# Side-chain requirements for a nanobody against DsrE

The site considered here on the sulfur reduction protein DsrE, from Nitrososphaerota, posed a problem of mixed chemistry. Aliphatic side chains, which favor burial away from water, lay beside exposed loop backbone and charged groups, which need polar partners when they are covered. A binder had to accommodate both within a small area.

The target sequence was: MSASYAYAKVIGNPLVYHLSSDEPWRATVAISDATTQLKLGHNVTLLLSVEGVQIGVKHSHHYLGLDLLTRNVTNFIADGGKVIICEVCLRIAGFNNSDIIDGAVIGRPEILSNLLTNATVIDY

The starting design, a nanobody (VHH) of 117 residues, was: QVQLQESGGGLVQAGGSLRLSCKASGISVSRAQMTWYRQAPGKERELVALIAGGRSTYTVDSVKGRFTISRDNVQNTVYLEMNNLKPEDTAVYYCNALDLSTGDDYWGQGTQVTVSS

Predicted complex (target, then binder):
């Protein structure tokens, strides 16, 4: 029996790439790896928390290419990736919910609980 | 004053379809994270689907491929298209709007969906 077309390209459990830092080397690897797994057919979510929320907002800093990383995250969304951003972390960092990039999701407890059920989490 | 009005619920046989609507006033659905939840008797409220401020959607695995969330910015309305309904989909369905500019969220009154075997 053929697999359903709806899931023909989804490989394995959902992947969650948790990025808690805006340090450019760590952030580059997290986003690059998430993007690669998305292209390989995985269901991939990038979860941004703590300092990592900086990469999920409009007008990211130019320092060490953070604005380029935010552009890569925008492309990740356009390619079918999911981006979820910690709401508490946004507030602590001085951002409003309206500052998030288009297509990103504000993380609430029910959304995070569902996301993490049966997910493989890779933490950066 | 923000109000959300759900409609489109009802009784349907298993395998059937329904389209739920959530009409908003006092808030723009285009600038909100709009979410459908459901709650069956004796169970906790659970996420069904959401549509982010852009075009990104998220749908839980149990309804993926059967339910589709969409938004009409002109009518200021969010839809949940429910196909191939099963008895376990029986619940009150609630619309939630998270205002991205204030962080406040709002709830509709709910609409009952009942799927008979």
């Amino acid at each position: 029996m053929s697999a359903s077309y709806a899931y023909a390209k989804v490989i394995g459990n959902p992947l969650v790439y948790h990025l808690s830092s805006d340090e450019p080397w760590r952030a580059t690897v997290a986003i690059s790896d998430a993007t690669t797994q998305l292209k390989l057919g995985h269901n991939v979510t990038l979860l941004l928390s703590v300092e990592g929320v900086q990469i999920g907002v409009k007008h990211s800093h130019h320092y060490l290419g953070l604005d380029l990383l935010t552009r890569n995250v925008t492309n990740f969304i356009a390619d079918g990736g999911k981006v979820i951003i910690c709401e508490v972390c946004l507030r602590i960092a001085g951002f409003n919910n309206s500052d998030i990039i288009d297509g990103a999701v504000i993380g609430r407890p029910e959304i995070l609980s569902n996301l993490l059920t049966n997910a493989t989490v890779i933490d950066y | 004053q923000v109000q959300l009005q759900e409609s489109g619920g009802g009784l349907v046989q298993a395998g059937g379809s329904l389209r739920l609507s959530c009409k908003a006033s006092g808030i723009s659905v285009s600038r909100a994270q709009m979410t459908w939840y459901r709650q069956a008797p004796g169970k906790e409220r659970e996420l069904v689907a959401l549509i982010a401020g852009g075009r990104s959607t998220y749908t839980v695995d149990s309804v993926k491929g059967r339910f589709t969330i969409s938004r009409d910015n002109v009518q200021n309305t969010v839809y949940l298209e429910m196909n191939n309904l099963k008895p376990e989909d029986t619940a009150v369905y609630y619309c939630n709007a998270l205002d991205l500019s204030t962080g406040d969220d709002y709830w509709g009154q709910g609409t009952q969906v009942t799927v008979s075997s």

All structures were computed, and every reported effect rested on a computed assessment of the interface, with nothing measured. Residues were numbered sequentially along each chain, without an antibody numbering scheme.

In the starting model, binder Leu47 and Leu50 lay against target Ile111, with Leu50 also reaching Val105. Gln33, in the first complementarity-determining region (CDR1), hydrogen-bonded to the backbone of target Ile106. CDR2 also met target Lys82, Gly103 and Asn114, while CDR3 engaged Asn97, Ser98, Ile106 and Arg108. A script chose the mutations and applied them to the best design so far, called the current lead.

## CDR2 and the neighboring target strand and loop

The first mutant combined Tyr58Leu in CDR2 with Asp99Glu in CDR3, and was expected to bind more strongly than the starting design. Tyr58 had rested against target Asn114 and hydrogen-bonded to it, whereas leucine only grazed Lys82, Ile84, Ile111 and Asn114. Binder position 99 had no persistent target contact in either form. New packing appeared between binder Leu47 and target Asn114, and between binder Ala52 and target Val105, so the smaller residue at 58 may have let its neighbors settle closer. Neither mutation was tested alone, and both were carried forward.

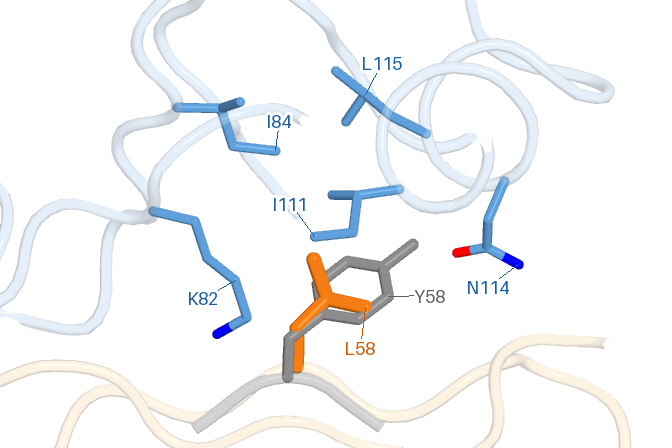
Tyr58Leu is shown near target Lys82, Ile84, Ile111 and Asn114, with the old side chain gray, the new one orange and the target residues blue. Here and below, any dashes link polar atoms that lie close in one sampled model; the text goes by what most predictions agree on, which may be fewer bonds.

Together, the CDR2 mutations Ala52Leu and Ser56Glu greatly decreased predicted affinity relative to the current lead. Leu52 kept the contact with target Val105 and added Gly103, but Glu56 lacked the serine's hydrogen bond to the Gly103 backbone. Binder Gly53 also lost its backbone hydrogen bond to that glycine, although Leu47 gained contact with target Glu110. The larger side chains may have hindered the close approach of the loops.

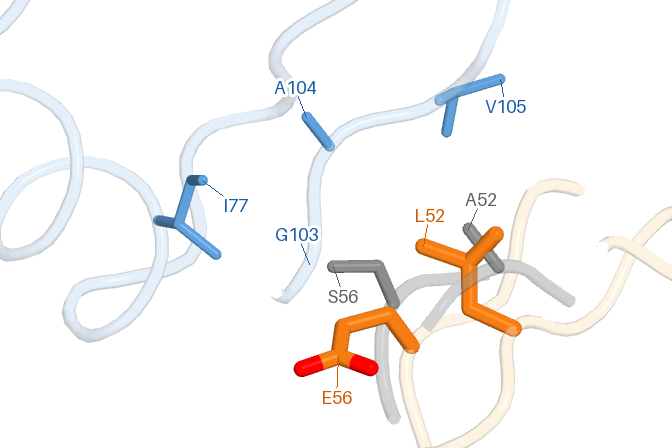
Ala52Leu and Ser56Glu are shown with target Ile77, Gly103, Ala104 and Val105.

Ala52Met with Leu58Ala was predicted to be far worse than the current lead. The mutant could not be placed reliably on the target, so its contacts were unknown. Crowding beside target Val105 and removal of the light contacts made by Leu58 were both possible causes.

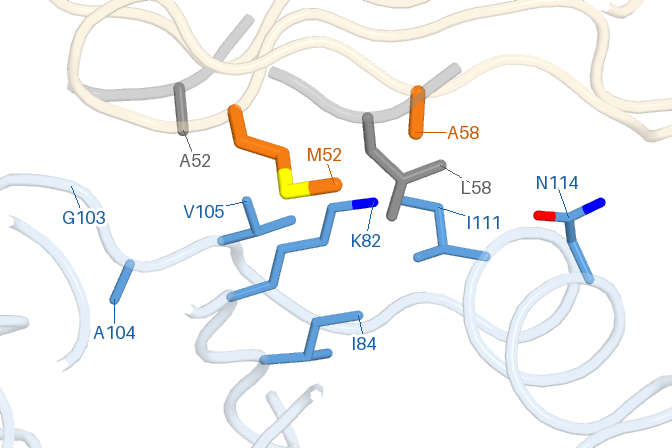
Ala52Met and Leu58Ala are shown with target Lys82, Ile84, Val105, Ile111 and Asn114.

Pairing Gly53Ser with Leu58Gly strongly destabilized the modelled complex, and again no dependable binding geometry emerged. Binder Gly53 had bonded to target Gly103 through its backbone, perhaps in a conformation less accessible to serine, while glycine at 58 removed a side chain and added flexibility. The effects could not be separated, and the current lead was retained.

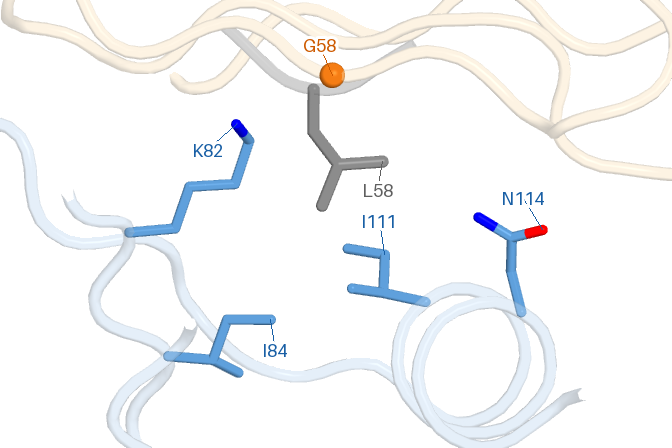
Leu58Gly is shown with target Lys82, Ile84, Ile111 and Asn114.

## The surface around target Asn97, Ile106 and Arg108

When Gln33Leu in CDR1 and Asp105Gln in CDR3 were tried together, predicted binding dropped far below that of the current lead. Leucine could not reproduce the glutamine's hydrogen bond to the backbone of target Ile106, and neutral Gln105 could not form the aspartate's salt bridge with target Arg108. Either loss might have been responsible, but the mutant's placement was too uncertain to inspect.

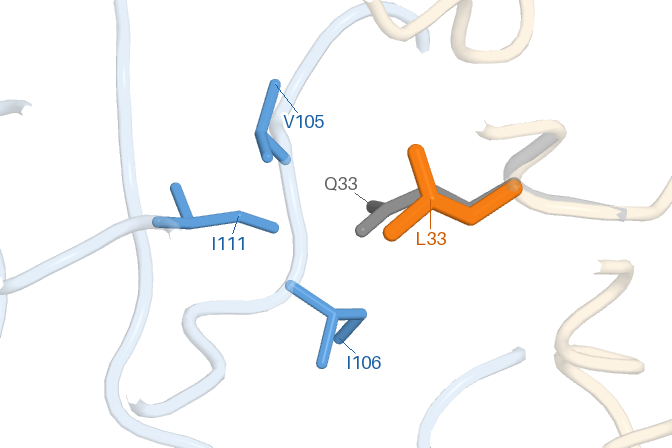
Gln33Leu is shown with the mutant laid onto the earlier design's pose, beside target Val105, Ile106 and Ile111.

For the mutant carrying Gly54Asp in CDR2 and Leu98Val in CDR3, expected binding was about on par with the current lead, which stayed in place. Position 54 remained at the fringe of target Gly103, while Val98 exchanged the leucine's contacts with target Ile106 and Arg108 for contact with Asn97. CDR2 lost packing against target Val105 and Gly103, along with the Gly53 backbone bond, and binder Leu47 gained contact with target Glu110. The contacts did not explain why so much rearrangement cost so little.

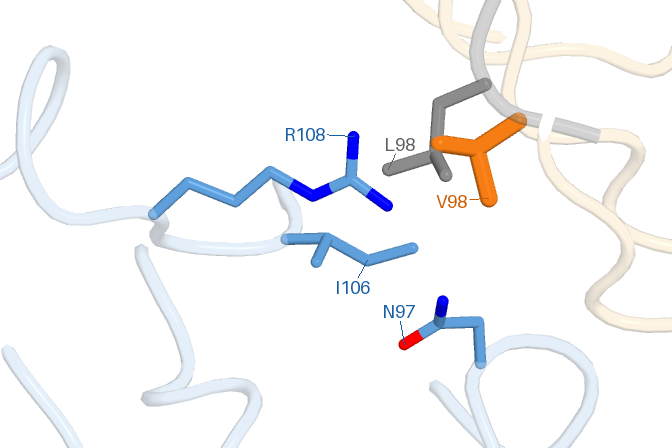
Leu98Val is shown with target Asn97, Ile106 and Arg108.

Within the binder's CDR3, Gly103Ser increased predicted affinity. This glycine, distinct from the target's own Gly103, had only brushed target Asn97 and Arg108, whereas serine hydrogen-bonded to Asn97. The gain belonged to this mutation alone, and probably came from a small hydroxyl group finding a nearby amide partner. The mutant became the current lead.

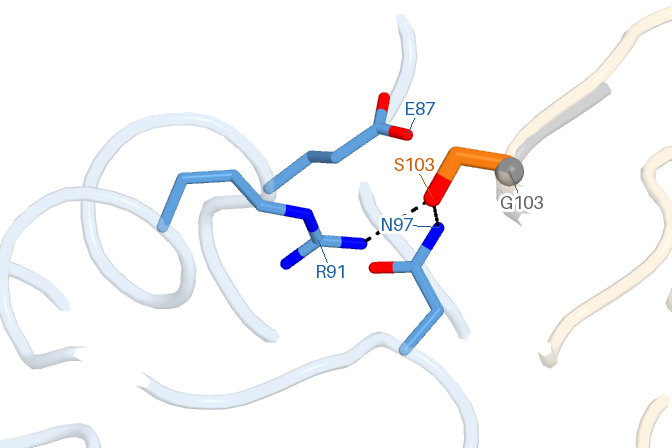
Binder Gly103Ser is shown with target Glu87, Arg91 and Asn97.

## CDR2 over target Gly103, Val105 and Ile111

Set against the current lead, Ala52Asn was computed to be worse. Asparagine hydrogen-bonded to the backbone of target Gly103 and Ala104, but gave up the alanine's packing against Val105, and the Gly53 backbone bond disappeared. The new bonds apparently did not repay the cost of fitting a larger, polar group into this space.

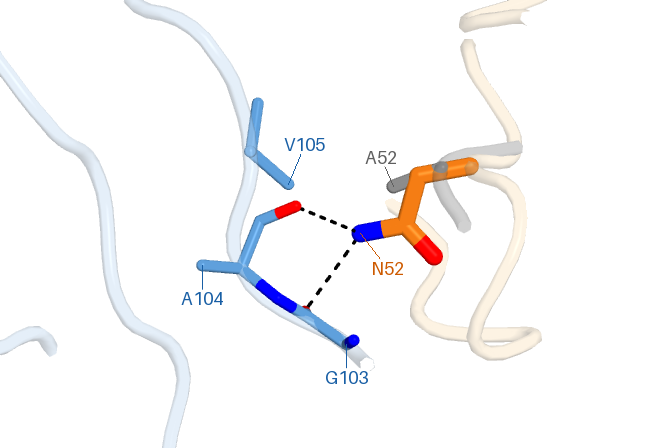
Ala52Asn is shown with target Gly103, Ala104 and Val105.

The combination of Ser56Leu and Leu58Gln was predicted to destabilize the complex and was not kept. Leu56 still lay against target Gly103, but had no hydroxyl with which to bond to its backbone. Gln58 rested on target Lys82 in place of the leucine's light contacts with Ile84, Ile111 and Asn114, and binder Ala52 lost its packing against Val105. The exchange may have put a nonpolar group where a polar one was preferred, and the reverse.

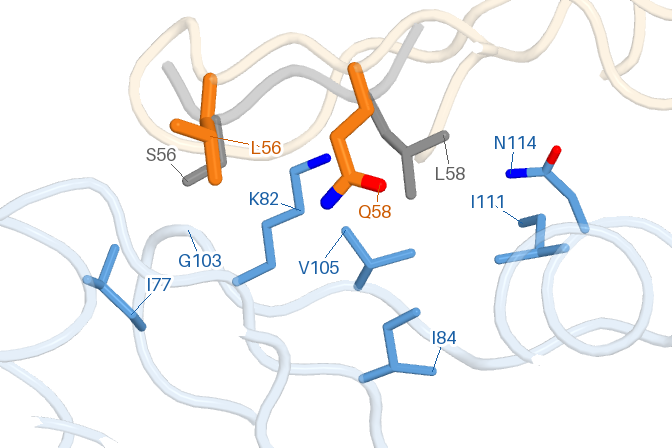
Ser56Leu and Leu58Gln are shown with target Lys82, Ile84, Gly103, Ile111 and Asn114.

On introducing Ala52Glu and Leu58Trp, modelled binding fell below that of the current lead. Tryptophan spread across target Lys82, Ile84, Val105 and Ile111, and Glu52 bonded to the backbone of target Gly103 while still touching Val105. However, binder Gly53 and Ser56 both lost their hydrogen bonds to Gly103. The added bulk seemed to win new contacts at the expense of the existing fit.

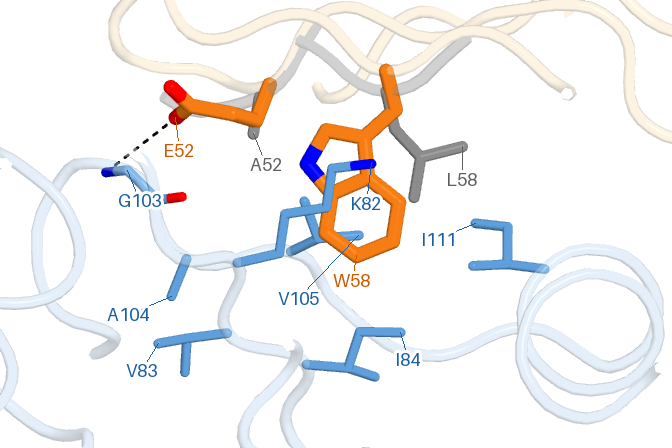
Leu58Trp and Ala52Glu are shown with target Lys82, Ile84, Gly103, Val105 and Ile111.

The mutant with Leu50Phe and Leu58Phe was expected to bind more weakly than the current lead. Phe50 covered target Val105 and Ile111, as leucine had, and Phe58 leaned on Asn114, much like the original tyrosine. The aromatic rings thus added volume without reaching new partners, though the contacts revealed no clear cause for the decline.

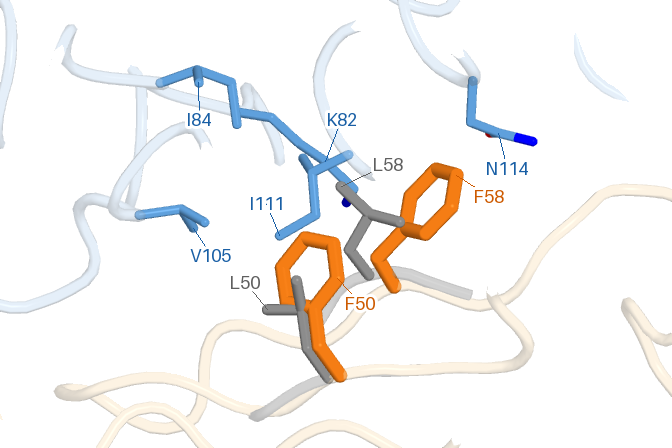
Leu58Phe and Leu50Phe are shown with target Lys82, Ile84, Val105, Ile111 and Asn114.

Combining Leu50Phe with Leu58Ile sharply decreased predicted affinity relative to the current lead. Phe50 again kept the same partners, but Ile58 lay against target Lys82 and the Gly53 backbone bond was lost. Isoleucine branches closer to the main chain than leucine does, which may have altered the seating of CDR2.

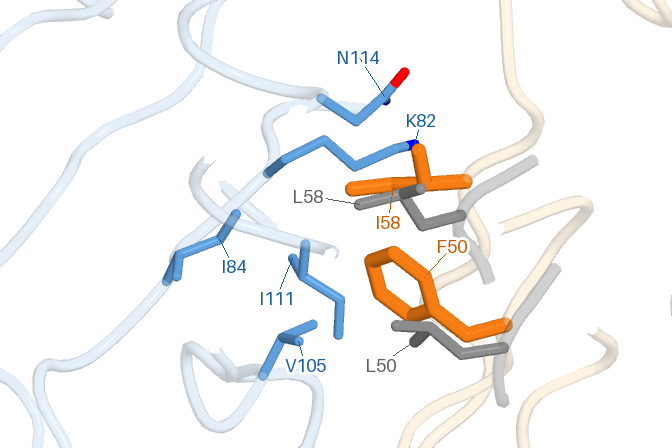
Leu50Phe and Leu58Ile are shown with target Lys82, Ile84, Val105, Ile111 and Asn114.

Leu50Phe alone was predicted to be worse than the current lead. The ring retained contact with target Val105 and Ile111, yet binder Ala52 no longer packed against Val105, nor Ser56 against target Gly103, suggesting that it held its neighbors away. Phenylalanine could therefore have explained some or all of the decline in the preceding double mutants, although Ile58 appeared to add a penalty of its own.

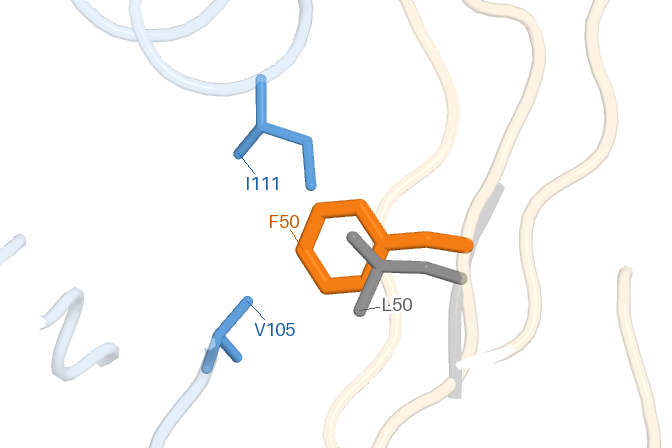
Leu50Phe is shown with target Val105 and Ile111.

## CDR3 and the charges of target Glu87 and Arg108

Leu98Glu with Asp105Glu destabilized the computed complex relative to the current lead. Both glutamates formed salt bridges with target Arg108, and Glu98 also hydrogen-bonded to Asn97. However, the leucine's packing against target Ile106 and Arg108 was gone, and Glu98 sat near the like charge of target Glu87. In the framework, Arg45 lost a salt bridge to target Glu110, while Tyr37 gained a hydrogen bond to it. Repulsion and lost packing plausibly outweighed the new polar contacts.

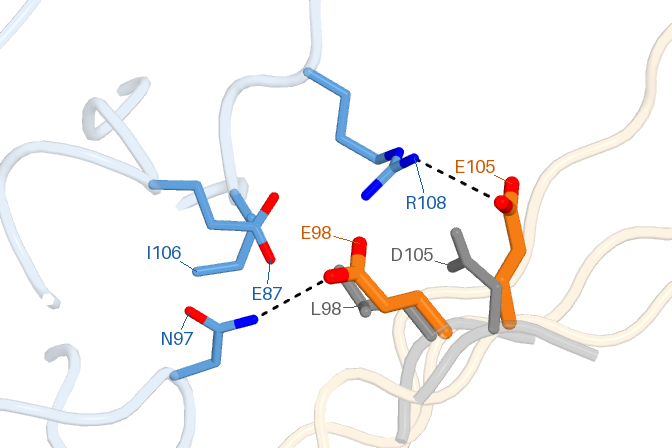
Leu98Glu and Asp105Glu are shown with target Glu87, Asn97, Ile106 and Arg108.

When Leu98His and Ser103Ile were tried, predicted binding dropped steeply, and the current lead stood. His98 hydrogen-bonded to target Glu87 and Arg108 but no longer covered Ile106. Binder Ile103 lost the serine's bond to target Asn97 and only skimmed Glu87 and Arg91. Removing the beneficial serine probably contributed, although the share due to histidine remained unknown.

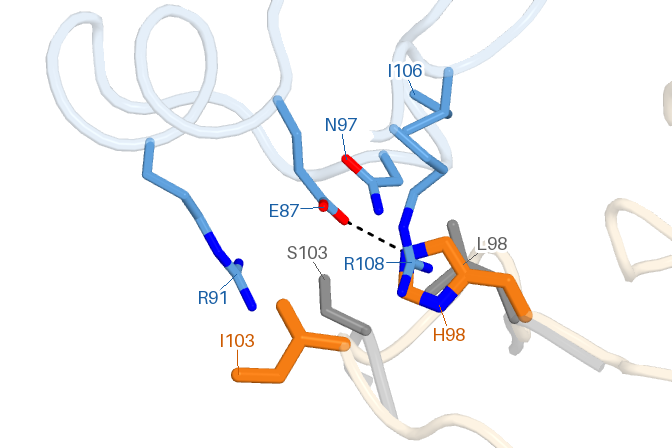
Leu98His and Ser103Ile are shown with target Glu87, Arg91, Asn97, Ile106 and Arg108.

## Backbone contacts at target Ser98 and Gly103

For the mutant combining Ser56Thr in CDR2 with Asp104Arg in CDR3, binding was expected to be stronger than that of the current lead. Threonine preserved the serine's packing and hydrogen bond at target Gly103, while position 104 made no lasting target contact before or after. The Gly53 backbone bond was lost, which showed that it was dispensable in this setting. The contacts did not explain the gain, which might have come from the added methyl group or from longer-range effects of the charge reversal. Both mutations entered the current lead.

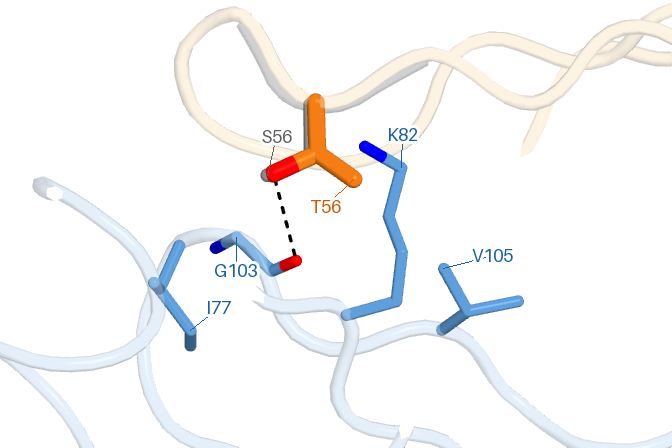
Ser56Thr is shown with target Ile77, Lys82, Gly103 and Val105.

Gly53Ser in CDR2 with Leu100Thr in CDR3 greatly decreased predicted affinity, and neither was kept. Ser53 hydrogen-bonded to the backbone of target Gly103, which the glycine by then scarcely reached. Thr100 retained the leucine's contacts with target Asn97 and Ser98, including the backbone bond to Ser98. Nothing in these contacts accounted for the loss, leaving strain at 53 or reduced nonpolar burial at 100 as conjectures.

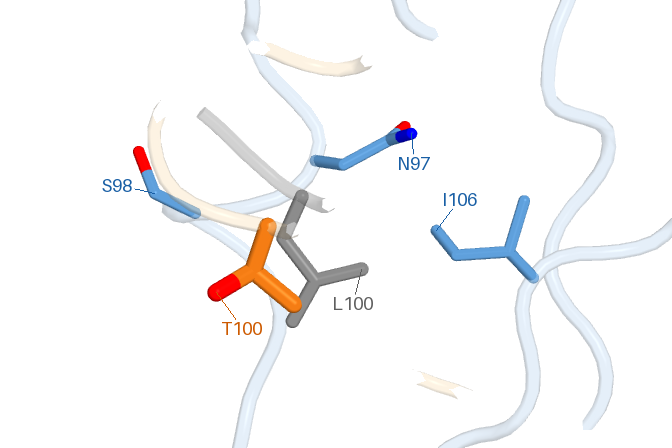
Leu100Thr is shown with target Asn97, Ser98 and Ile106.

## The interface as a whole

The best design carried Ser56Thr, Tyr58Leu, Asp99Glu, Gly103Ser and Asp104Arg. It was predicted to bind far better than the starting design, and its interface was modelled with confidence.

Its sequence was: QVQLQESGGGLVQAGGSLRLSCKASGISVSRAQMTWYRQAPGKERELVALIAGGRTTLTVDSVKGRFTISRDNVQNTVYLEMNNLKPEDTAVYYCNALELSTSRDYWGQGTQVTVSS

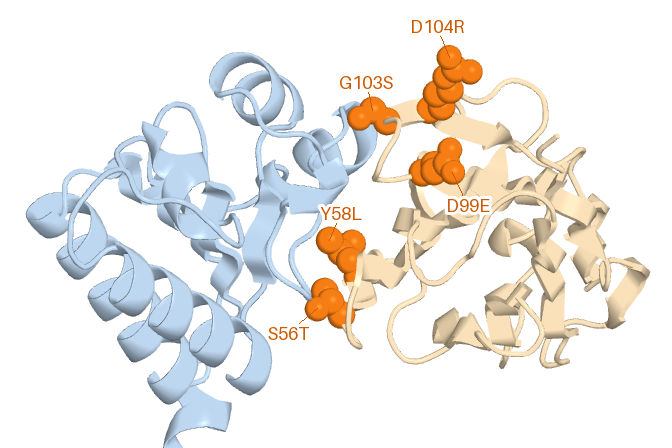
The whole final complex is shown with the target pale blue, the binder pale orange and the side chains that differ from the start as orange spheres.

The predictions favored aliphatic side chains of modest size over the target's nonpolar surface: binder Leu47, Leu50 and Ala52 across Val105 and Ile111, and Leu98 against Ile106 and Arg108. Valine at 98 was tolerated in one double mutant. Leucine fared best at 58 despite its light contacts, although that position was never varied alone.

Around this center, the favored design placed small hydroxyl residues at 56 and 103, which bonded to the target's Gly103 backbone and to Asn97, respectively. Only the serine's benefit at 103 was isolated. Binder Gln33 and the main chain of Leu100 satisfied the target backbone at Ile106 and Ser98, while Asp105 and Arg45 paired with target Arg108 and Glu110. Framework Tyr37 and Val60 added packing against target Glu110 and Asn114.

The predictions argued against phenylalanine at binder position 50 and against every larger residue tried at 52. Less directly, the double mutants cautioned against replacing Gly53 or Leu100, removing the hydroxyl at 56 or 103, giving up the polar contacts of Gln33 and Asp105, or putting glutamate or histidine at 98 near target Glu87. Added bulk or new hydrogen bonds were generally not favored when they displaced the existing nonpolar packing.